# Nanobody side chains against a bacterial YCII-related domain

A surface that mixes charged side chains with small nonpolar patches poses a double problem. A binder has to cover the nonpolar parts closely, while giving any charge it buries a replacement for the water it loses. The site studied here, on a bacterial YCII-related domain-containing protein, was of this kind, with glutamate and arginine lying among proline, valine and alanine.

Target sequence: MSICIDFFYFMKNDPDKIREVVPAHIAYWKNNNFEKYIGGPFADRSGGLISFEAMGLADATAIIEKDPFIVHGLIAEKWIKEWMPEK

Starting nanobody (VHH) sequence: QVQLVESGGGMVQPGGSLRLSCAASGFTFKDYHLSWVRRAPGKGPEWVSVISSKLSIISYADSVEGRFTISRDNAKNTLYLQMNSLKPEDTALYYCARLHIDFWRAEIDYWGQGTQVTVSS

In silico complex, binder last:
Amino acid sequence: MSICIDFFYFMKNDPDKIREVVPAHIAYWKNNNFEKYIGGPFADRSGGLISFEAMGLADATAIIEKDPFIVHGLIAEKWIKEWMPEK
Amino acid sequence: QVQLVESGGGMVQPGGSLRLSCAASGFTFKDYHLSWVRRAPGKGPEWVSVISSKLSIISYADSVEGRFTISRDNAKNTLYLQMNSLKPEDTALYYCARLHIDFWRAEIDYWGQGTQVTVSS
Repeated sequence: MSICIDFFYFMKNDPDKIREVVPAHIAYWKNNNFEKYIGGPFADRSGGLISFEAMGLADATAIIEKDPFIVHGLIAEKWIKEWMPEK
Repeated sequence: QVQLVESGGGMVQPGGSLRLSCAASGFTFKDYHLSWVRRAPGKGPEWVSVISSKLSIISYADSVEGRFTISRDNAKNTLYLQMNSLKPEDTALYYCARLHIDFWRAEIDYWGQGTQVTVSS
């Protein structure tokens, strides 16, 4: 029923605003308790990856569009894909 | 020496209002991101609202947006939470929290003792 989603993104070059929004971004993902959530920045801090389970791509997109990084206009590029990890 | 002291909790009926205050001391208040966090019975901590230090960027949990208003008075070293249209599910111990930011980590490094909010008929 649920599907695995990868949300892969790159940030705009706005480090002061990013620093101000980080707490809201973390709180958003923590408060929602999404199944199999795992997320973090790329090593070079240019963006990040968030994986979680959702009820479909439309559901995942609605969840992702509420991310404070998106709400505050801080994402330069993003991709949202259903991912089928091998076991 | 860092202190965060919450006040203003109490019992109210559904639809009521409360204003929480957090008096801070022992640090340069204006330089820190701050948060209200609540813990309902049998649940883990939930970030209710955050307010950033420099740009005053504000965010709310979906469950309280439109009903709660966070604010800060840097001259008085005080954080506030105005809570309107209270519901029974808002019943919780409410904490003032100071945040430490390490790039994409935001961790609470100091909590207050909490102030109890109880919403019941």

All structures were computed, and every verdict on binding is a prediction drawn from a modelled interface, not a measurement. Residues are numbered sequentially along each chain, not by an antibody scheme. Each step changed the best design so far, called the template.

In the starting model, the binder's CDR2 loop gathered around Glu20 on a target helix, with hydrogen bonds from Ser52, Ser53 and the loop backbone. Binder His33, in CDR1, lay against the same helix, as did framework Trp47 farther along. In CDR3, Leu99 and Ile101 covered target Pro23, while binder Phe103 and Trp104 reached toward the target's strands and the loop bearing Arg45.

## CDR3 at the strands and CDR2 around target Glu20

Step 1 combined W104N and A106I in CDR3 and gave a poorer predicted binder. In the template, binder Trp104 had rested against target Tyr9, Met11, Pro41, Gly47 and Phe69, and binder Ala106 against target Pro23. The variant could not be placed reliably. Losing the broad indole ring or crowding the helix with a branched isoleucine might have been responsible, but the pair did not separate these possibilities.

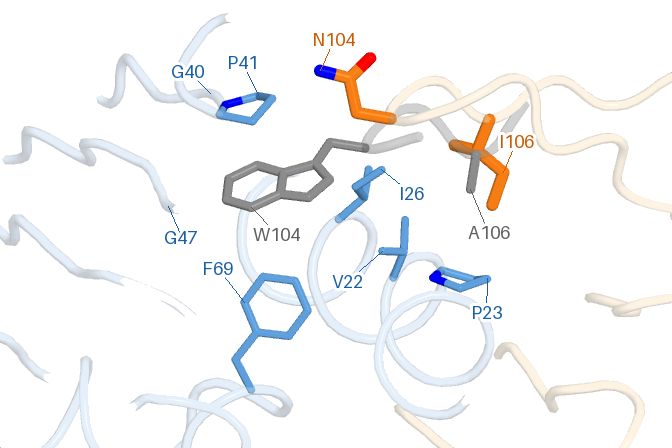
W104N and A106I near target Val22, Pro23, Pro41, Gly47 and Phe69, with old side chains in gray, new ones in orange and target residues in blue. Only one of the repeated predictions is pictured each time, with dashes for its possible hydrogen bonds; the text goes by what most predictions agree on, which may be fewer bonds.

In step 2, S52K in CDR2 and W104S in CDR3 made a far poorer predicted binder. Binder Ser52 had sat close against target Glu20 and hydrogen-bonded to it. Lysine offered a complementary charge but may have been too long for that space, while serine at 104 gave up the aromatic surface. With no dependable model of the complex, neither change could be singled out.

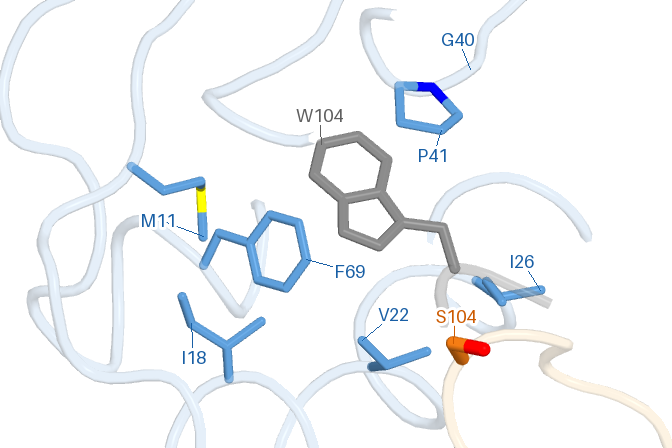
W104S, with the variant laid onto the earlier design's pose, among target Met11, Ile18, Val22, Pro41 and Phe69.

L55R, the CDR2 change of step 3, yielded a poorer predicted binder. Binder Leu55 had leaned on target Lys17 and Glu20, with a backbone hydrogen bond to the latter. Arginine would have brought a positive charge near that lysine, so repulsion was plausible, although the variant's position remained uncertain.

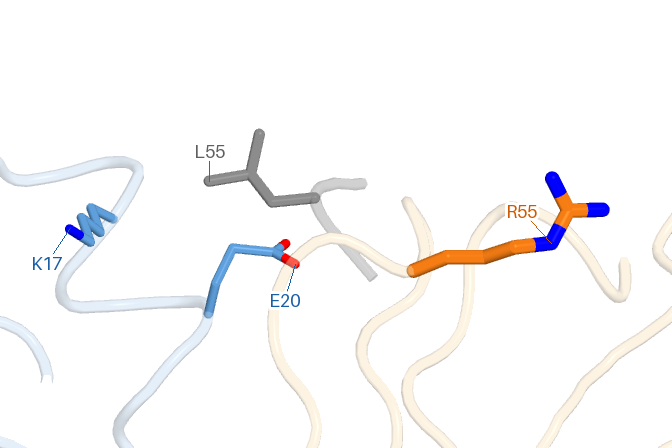
L55R beside target Lys17 and Glu20, with the variant superimposed on the earlier design's pose.

Step 4 tested S53K in the same loop, and the result was a much poorer predicted binder. Binder Ser53 had bonded to target Glu20 through both its backbone and its hydroxyl. No trustworthy arrangement emerged for the lysine variant. An opposite charge on a long, flexible chain was apparently no substitute for short, well-aimed hydrogen bonds.

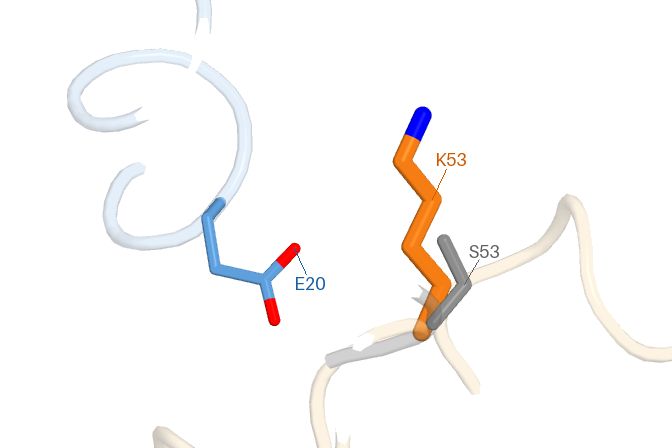
S53K next to target Glu20.

With S52I and W104Y together, step 5 produced a far poorer predicted binder. Isoleucine removed the hydroxyl that binder Ser52 had offered target Glu20, and tyrosine put a smaller ring where binder Trp104 had met the strands. The new contacts could not be established. Both variants that replaced Ser52 fared badly, which suggested a need for a small polar residue, but both also altered position 104.

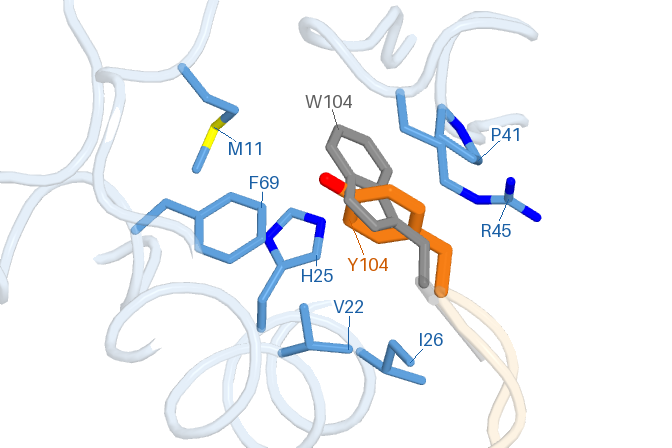
W104Y among target Met11, Val22, His25, Ile26, Pro41, Arg45 and Phe69.

Step 6 made the CDR2 change I57L, and this variant was a much poorer predicted binder. Binder Ile57 had fitted against target Val21 and His72. Leucine has the same size but branches one carbon farther out, so shape may have mattered. The variant had no reliable pose, however, and the size of the loss went unexplained. The starting design remained the template.

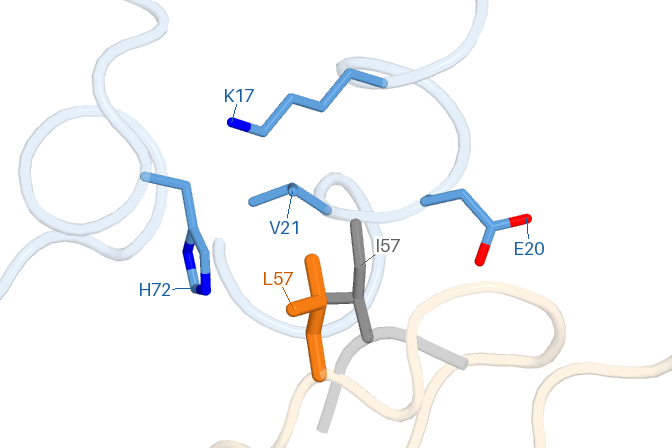
I57L with target Lys17, Glu20, Val21 and His72.

## CDR1 and CDR2 along the helix

In step 7, H33S in CDR1 gave a better predicted binder and was carried forward. Binder His33 had hydrogen-bonded to the backbone of target Arg19 and lain against Glu20 and Pro23. Serine only grazed Pro23, and binder Ala106 lost its contact with that proline. These losses did not explain the gain, though the smaller residue may have let the neighbouring loops settle more comfortably.

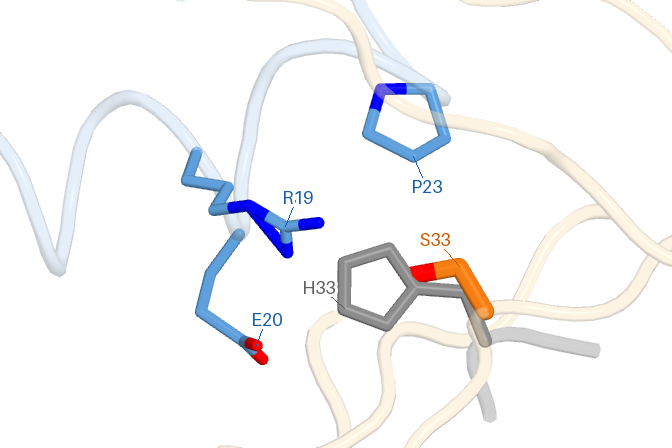
H33S facing target Arg19, Glu20 and Pro23.

Step 8, K54R in CDR2, left predicted binding about the same. Binder Lys54 had touched target Glu20 and bonded to it through the backbone. Arginine kept the backbone bond and formed a salt bridge with target Asp16. Exposed ion pairs often yield little because water already solvates both charges well, which may have applied here. The template kept lysine.

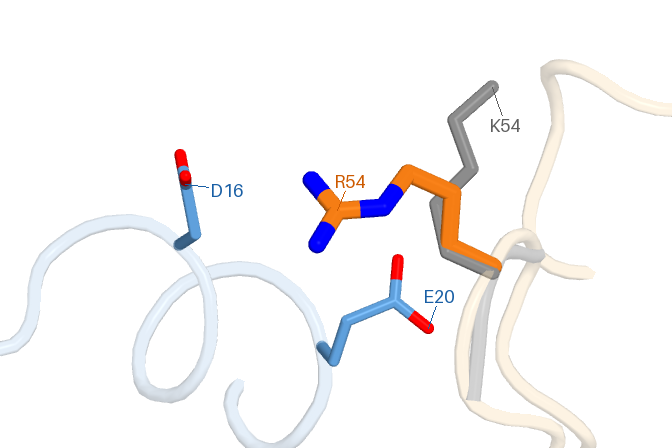
K54R with target Asp16 and Glu20.

## From the target's strands to its helix

Step 9 applied W104N alone to CDR3, and the variant, a better predicted binder, became the template. With Ser33 present, binder Trp104 had been contacting only target Pro41 and Arg45. Asparagine hydrogen-bonded to the backbone of target Gly47 and lay against Phe69. Nearby, binder Asp102 gained a salt bridge with target Arg45, and binder Phe103 and Arg105 met target Pro15 and Pro41 respectively, while binder Ile57 left target Val21.

The compact amide seemed to let CDR3 seat differently. The same change had been part of the poorer variant in step 1, so that result may have reflected A106I, the presence of His33, or both.

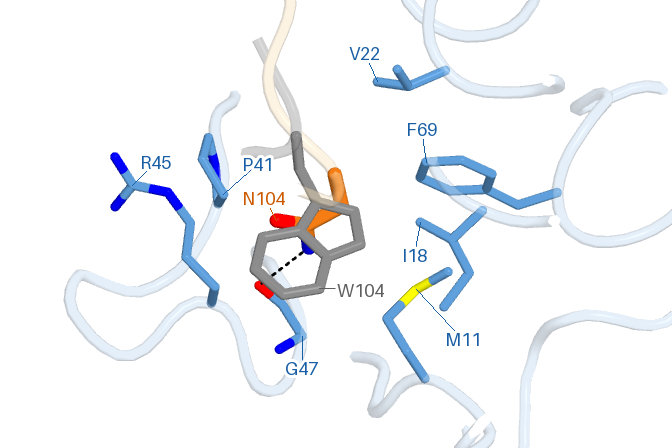
W104N among target Met11, Pro41, Arg45, Gly47 and Phe69.

A poorer predicted binder came from K54S, the CDR2 change of step 10. Serine kept the backbone bond of binder Lys54 to target Glu20 and added a side-chain bond, as did binder Ser56. Despite these and other gains, binder Leu55 lost its hold on Glu20, and binder Val50 parted from target Ala24. The new bonds seem to have come at the cost of the loop's existing fit.

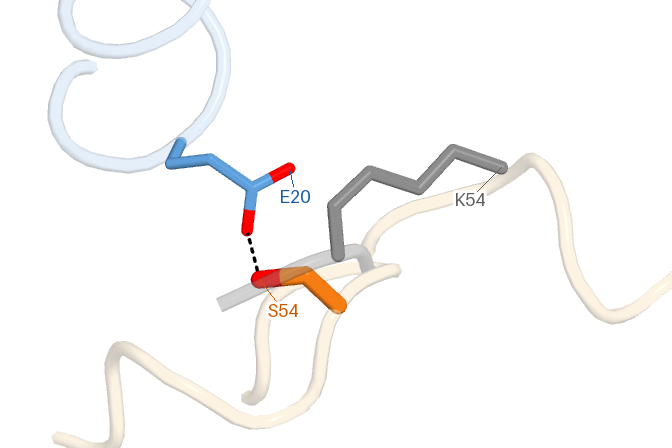
K54S beside target Glu20.

Step 11 paired I101D with F103Y in CDR3 and gave a far poorer predicted binder. Binder Ile101 had covered target Arg19, Val22 and Pro23, whereas aspartate found no lasting partner. The ring at binder position 103 moved from target Pro15 and Arg45 to Arg19. The binder also lost the Asp102 salt bridge and the Asn104 bond to target Gly47. Placing a charge on a largely nonpolar patch was a likely cause, though the tyrosine may have contributed.

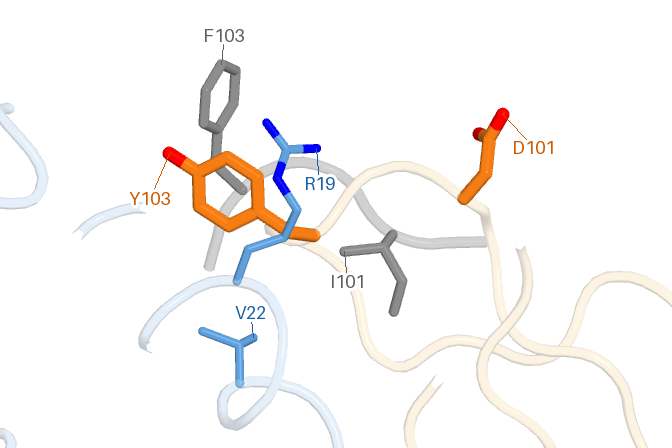
F103Y and I101D near target Arg19 and Val22, with the old binder laid onto the new pose.

## The flank of CDR2 and neighbouring CDR1

After S59F in step 12, the design was neither a better nor a poorer predicted binder, and the change was not kept. Binder Ser59, in CDR2, had touched target Ala24, and phenylalanine extended that contact to Ala27 and Tyr28. Binder Asn104 gained a bond to the backbone of target Arg45, but binder Val50 lost target Ala24. The gains and the loss may have cancelled.

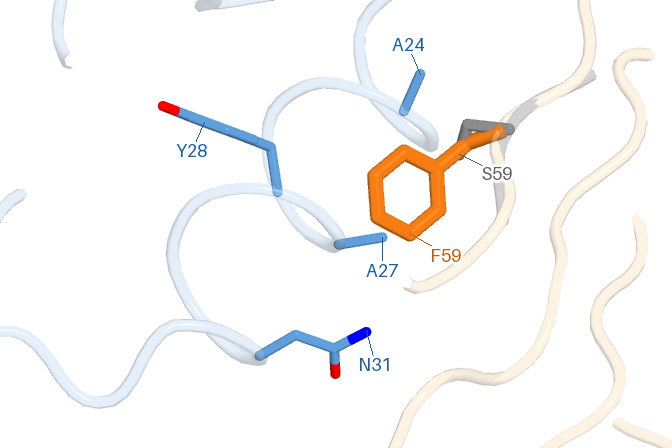
S59F against target Ala24, Ala27, Tyr28 and Asn31.

Step 13 put S53Y and I57F into CDR2 and gave a comparable predicted binder, so the template stood. Tyrosine gave up the bonds of binder Ser53 to target Glu20 and only brushed the helix. The backbone bonds from binder Lys54 and Leu55 went too, although binder Ser56 gained a bond to the glutamate. Phenylalanine kept the contacts of binder Ile57 with target Glu20 and His72 and added Val21 and Ala24. Wider nonpolar coverage may have offset the lost hydrogen bonds.

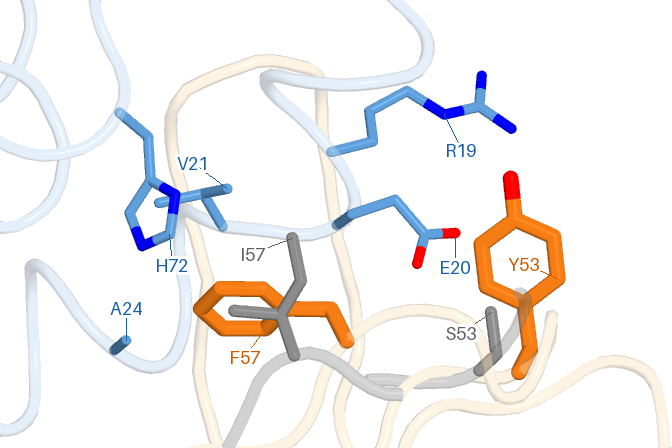
I57F and S53Y with target Arg19, Glu20, Val21, Ala24 and His72.

L34F in CDR1, tested in step 14, made no appreciable difference to predicted binding and was not adopted. Neither leucine nor phenylalanine made sustained contact with the target, consistent with a position outside the interface.

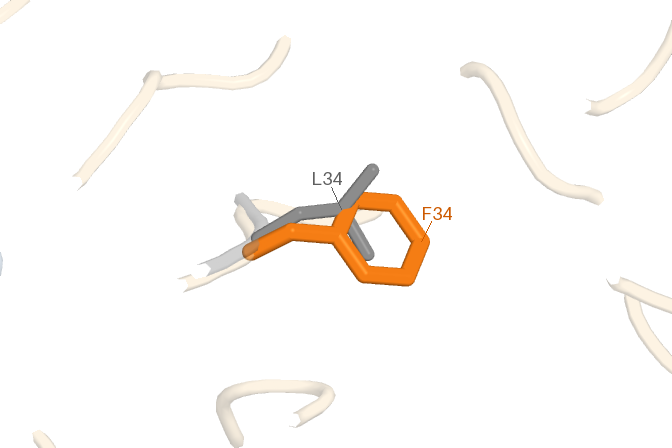
L34F, with no target residue close enough to be drawn.

## CDR3 around target Arg45, and the CDR2 turn

Step 15 joined I58T in CDR2 with F103G in CDR3; the result was a better predicted binder, and both changes entered the template. Binder position 58 had no persistent target contact before or after. Binder Phe103 had lain against target Pro15 and Arg45, whereas glycine merely skimmed Ile18, Val22 and Arg45. That target arginine gained a hydrogen bond from the backbone of binder Asp102 and a contact with binder Arg105. Glycine's small size and backbone freedom may have let the loop draw closer, but an indirect effect of the threonine could not be excluded.

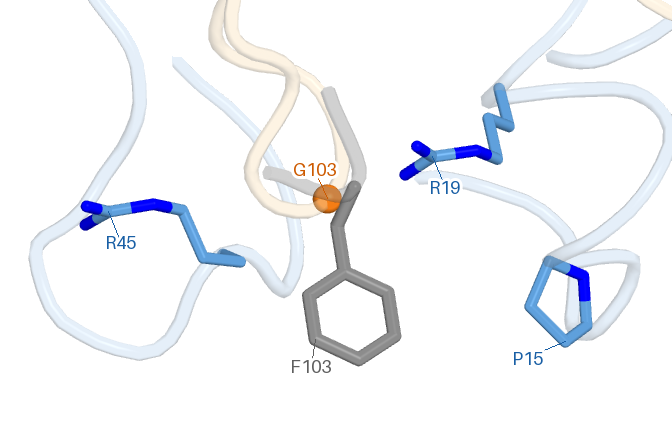
F103G near target Pro15, Arg19 and Arg45.

K54H in CDR2 and A106K in CDR3 made the step 16 variant a far poorer predicted binder. Binder Lys54 had helped hold target Glu20, and binder Ala106 had come to rest against target Val22. No credible pose was found for the variant. A long, charged lysine probably suited the alanine's nonpolar niche badly, though histidine could also have disturbed CDR2.

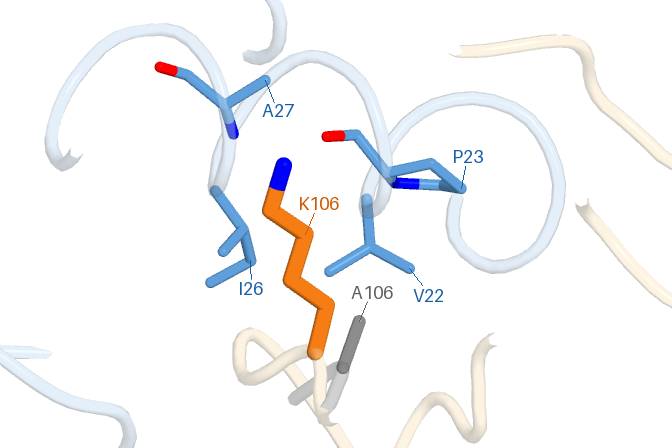
A106K by target Val22, Pro23, Ile26 and Ala27, with the variant laid onto the earlier design's pose.

Step 17 introduced D102Y in CDR3 and gave a much poorer predicted binder. Tyrosine kept the backbone hydrogen bond to target Arg45 and lay against it, but could not form the salt bridge of binder Asp102. Binder Asn104 and Ala106 also lost touch with target Met11 and Val22 respectively. The charge pair appeared to anchor the loop in a way that an aromatic contact did not.

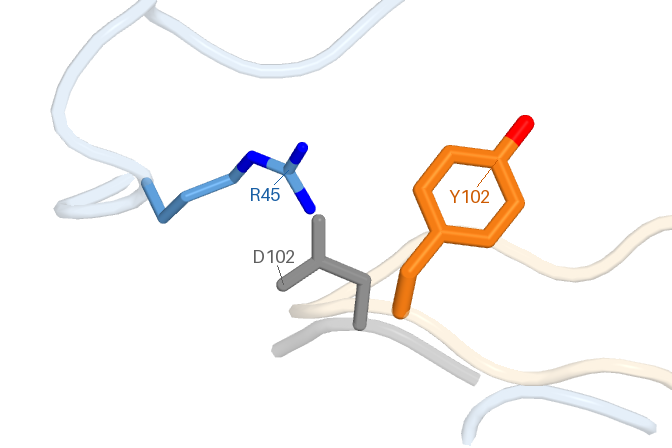
D102Y beside target Arg45.

On its own, in step 18, the CDR3 change I101D produced a far poorer predicted binder. Where binder Ile101 had spanned target Arg19, Val22 and Pro23, aspartate scarcely reached Arg19. Binder Asn104 drew away from target Met11 and Phe69, and binder Arg105 from target Arg45. This change was thus enough for a large loss without the F103Y of step 11, probably because the patch needed nonpolar cover despite the nearby arginine.

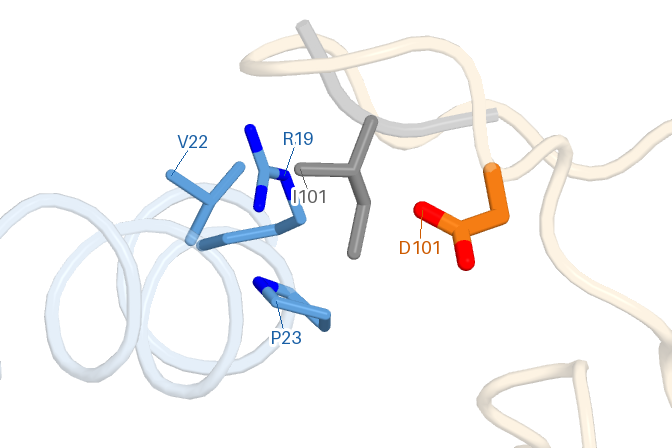
I101D facing target Arg19, Val22 and Pro23.

Step 19 tried L55H in CDR2, which was about as good a predicted binder as the template and was not kept. Binder Leu55 had rested on target Glu20 and bonded to it through the backbone. Histidine made only a glancing contact, and binder Ser59 lost target Ala24. The contacts did not explain why this cost so little, but a mostly neutral histidine may have been easier to accommodate than the arginine of step 3.

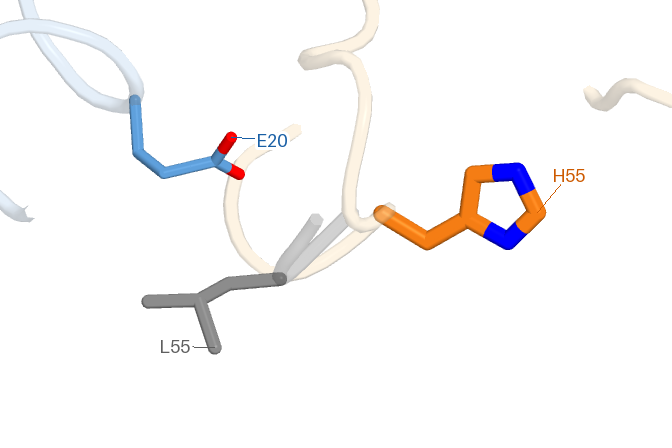
L55H next to target Glu20.

## The whole interface

The best design of the series was the template from step 15, carrying H33S, I58T, F103G and W104N. It was a far better predicted binder than the start, and its interface was modelled with confidence.

Final sequence: QVQLVESGGGMVQPGGSLRLSCAASGFTFKDYSLSWVRRAPGKGPEWVSVISSKLSITSYADSVEGRFTISRDNAKNTLYLQMNSLKPEDTALYYCARLHIDGNRAEIDYWGQGTQVTVSS

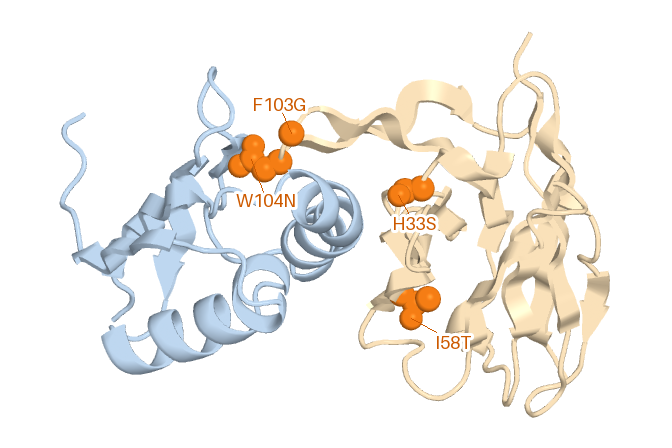
The whole final complex, with the target in pale blue, the binder in pale orange and the side chains that differ from the start as orange spheres.

Around target Glu20, the predictions favored a compact CDR2 turn, with small hydroxyl side chains at binder positions 52 and 53 and backbone hydrogen bonds from 54 and 55. Lysine or arginine served at 54, and isoleucine did much better than leucine at 57. The nonpolar face of the target helix was covered by binder Trp47, Val50, Leu99, Ile101 and Ala106, with the clearest case for a hydrophobic side chain at 101. Toward the target's loop and strands, the models preferred aspartate at binder 102 to pair with target Arg45 and, once binder 33 was serine, asparagine at 104 to reach the backbone of target Gly47. Glycine at binder 103 was favored together with threonine at 58.

The predictions argued against putting lysine in place of the CDR2 serines, arginine at binder 55 or aspartate at 101, and against giving up the charge at 102. Added aromatic bulk in CDR2 brought no net gain. Overall, they favored smaller residues at binder positions 33, 103 and 104, with the polar anchors and the nonpolar cover of the helix left intact.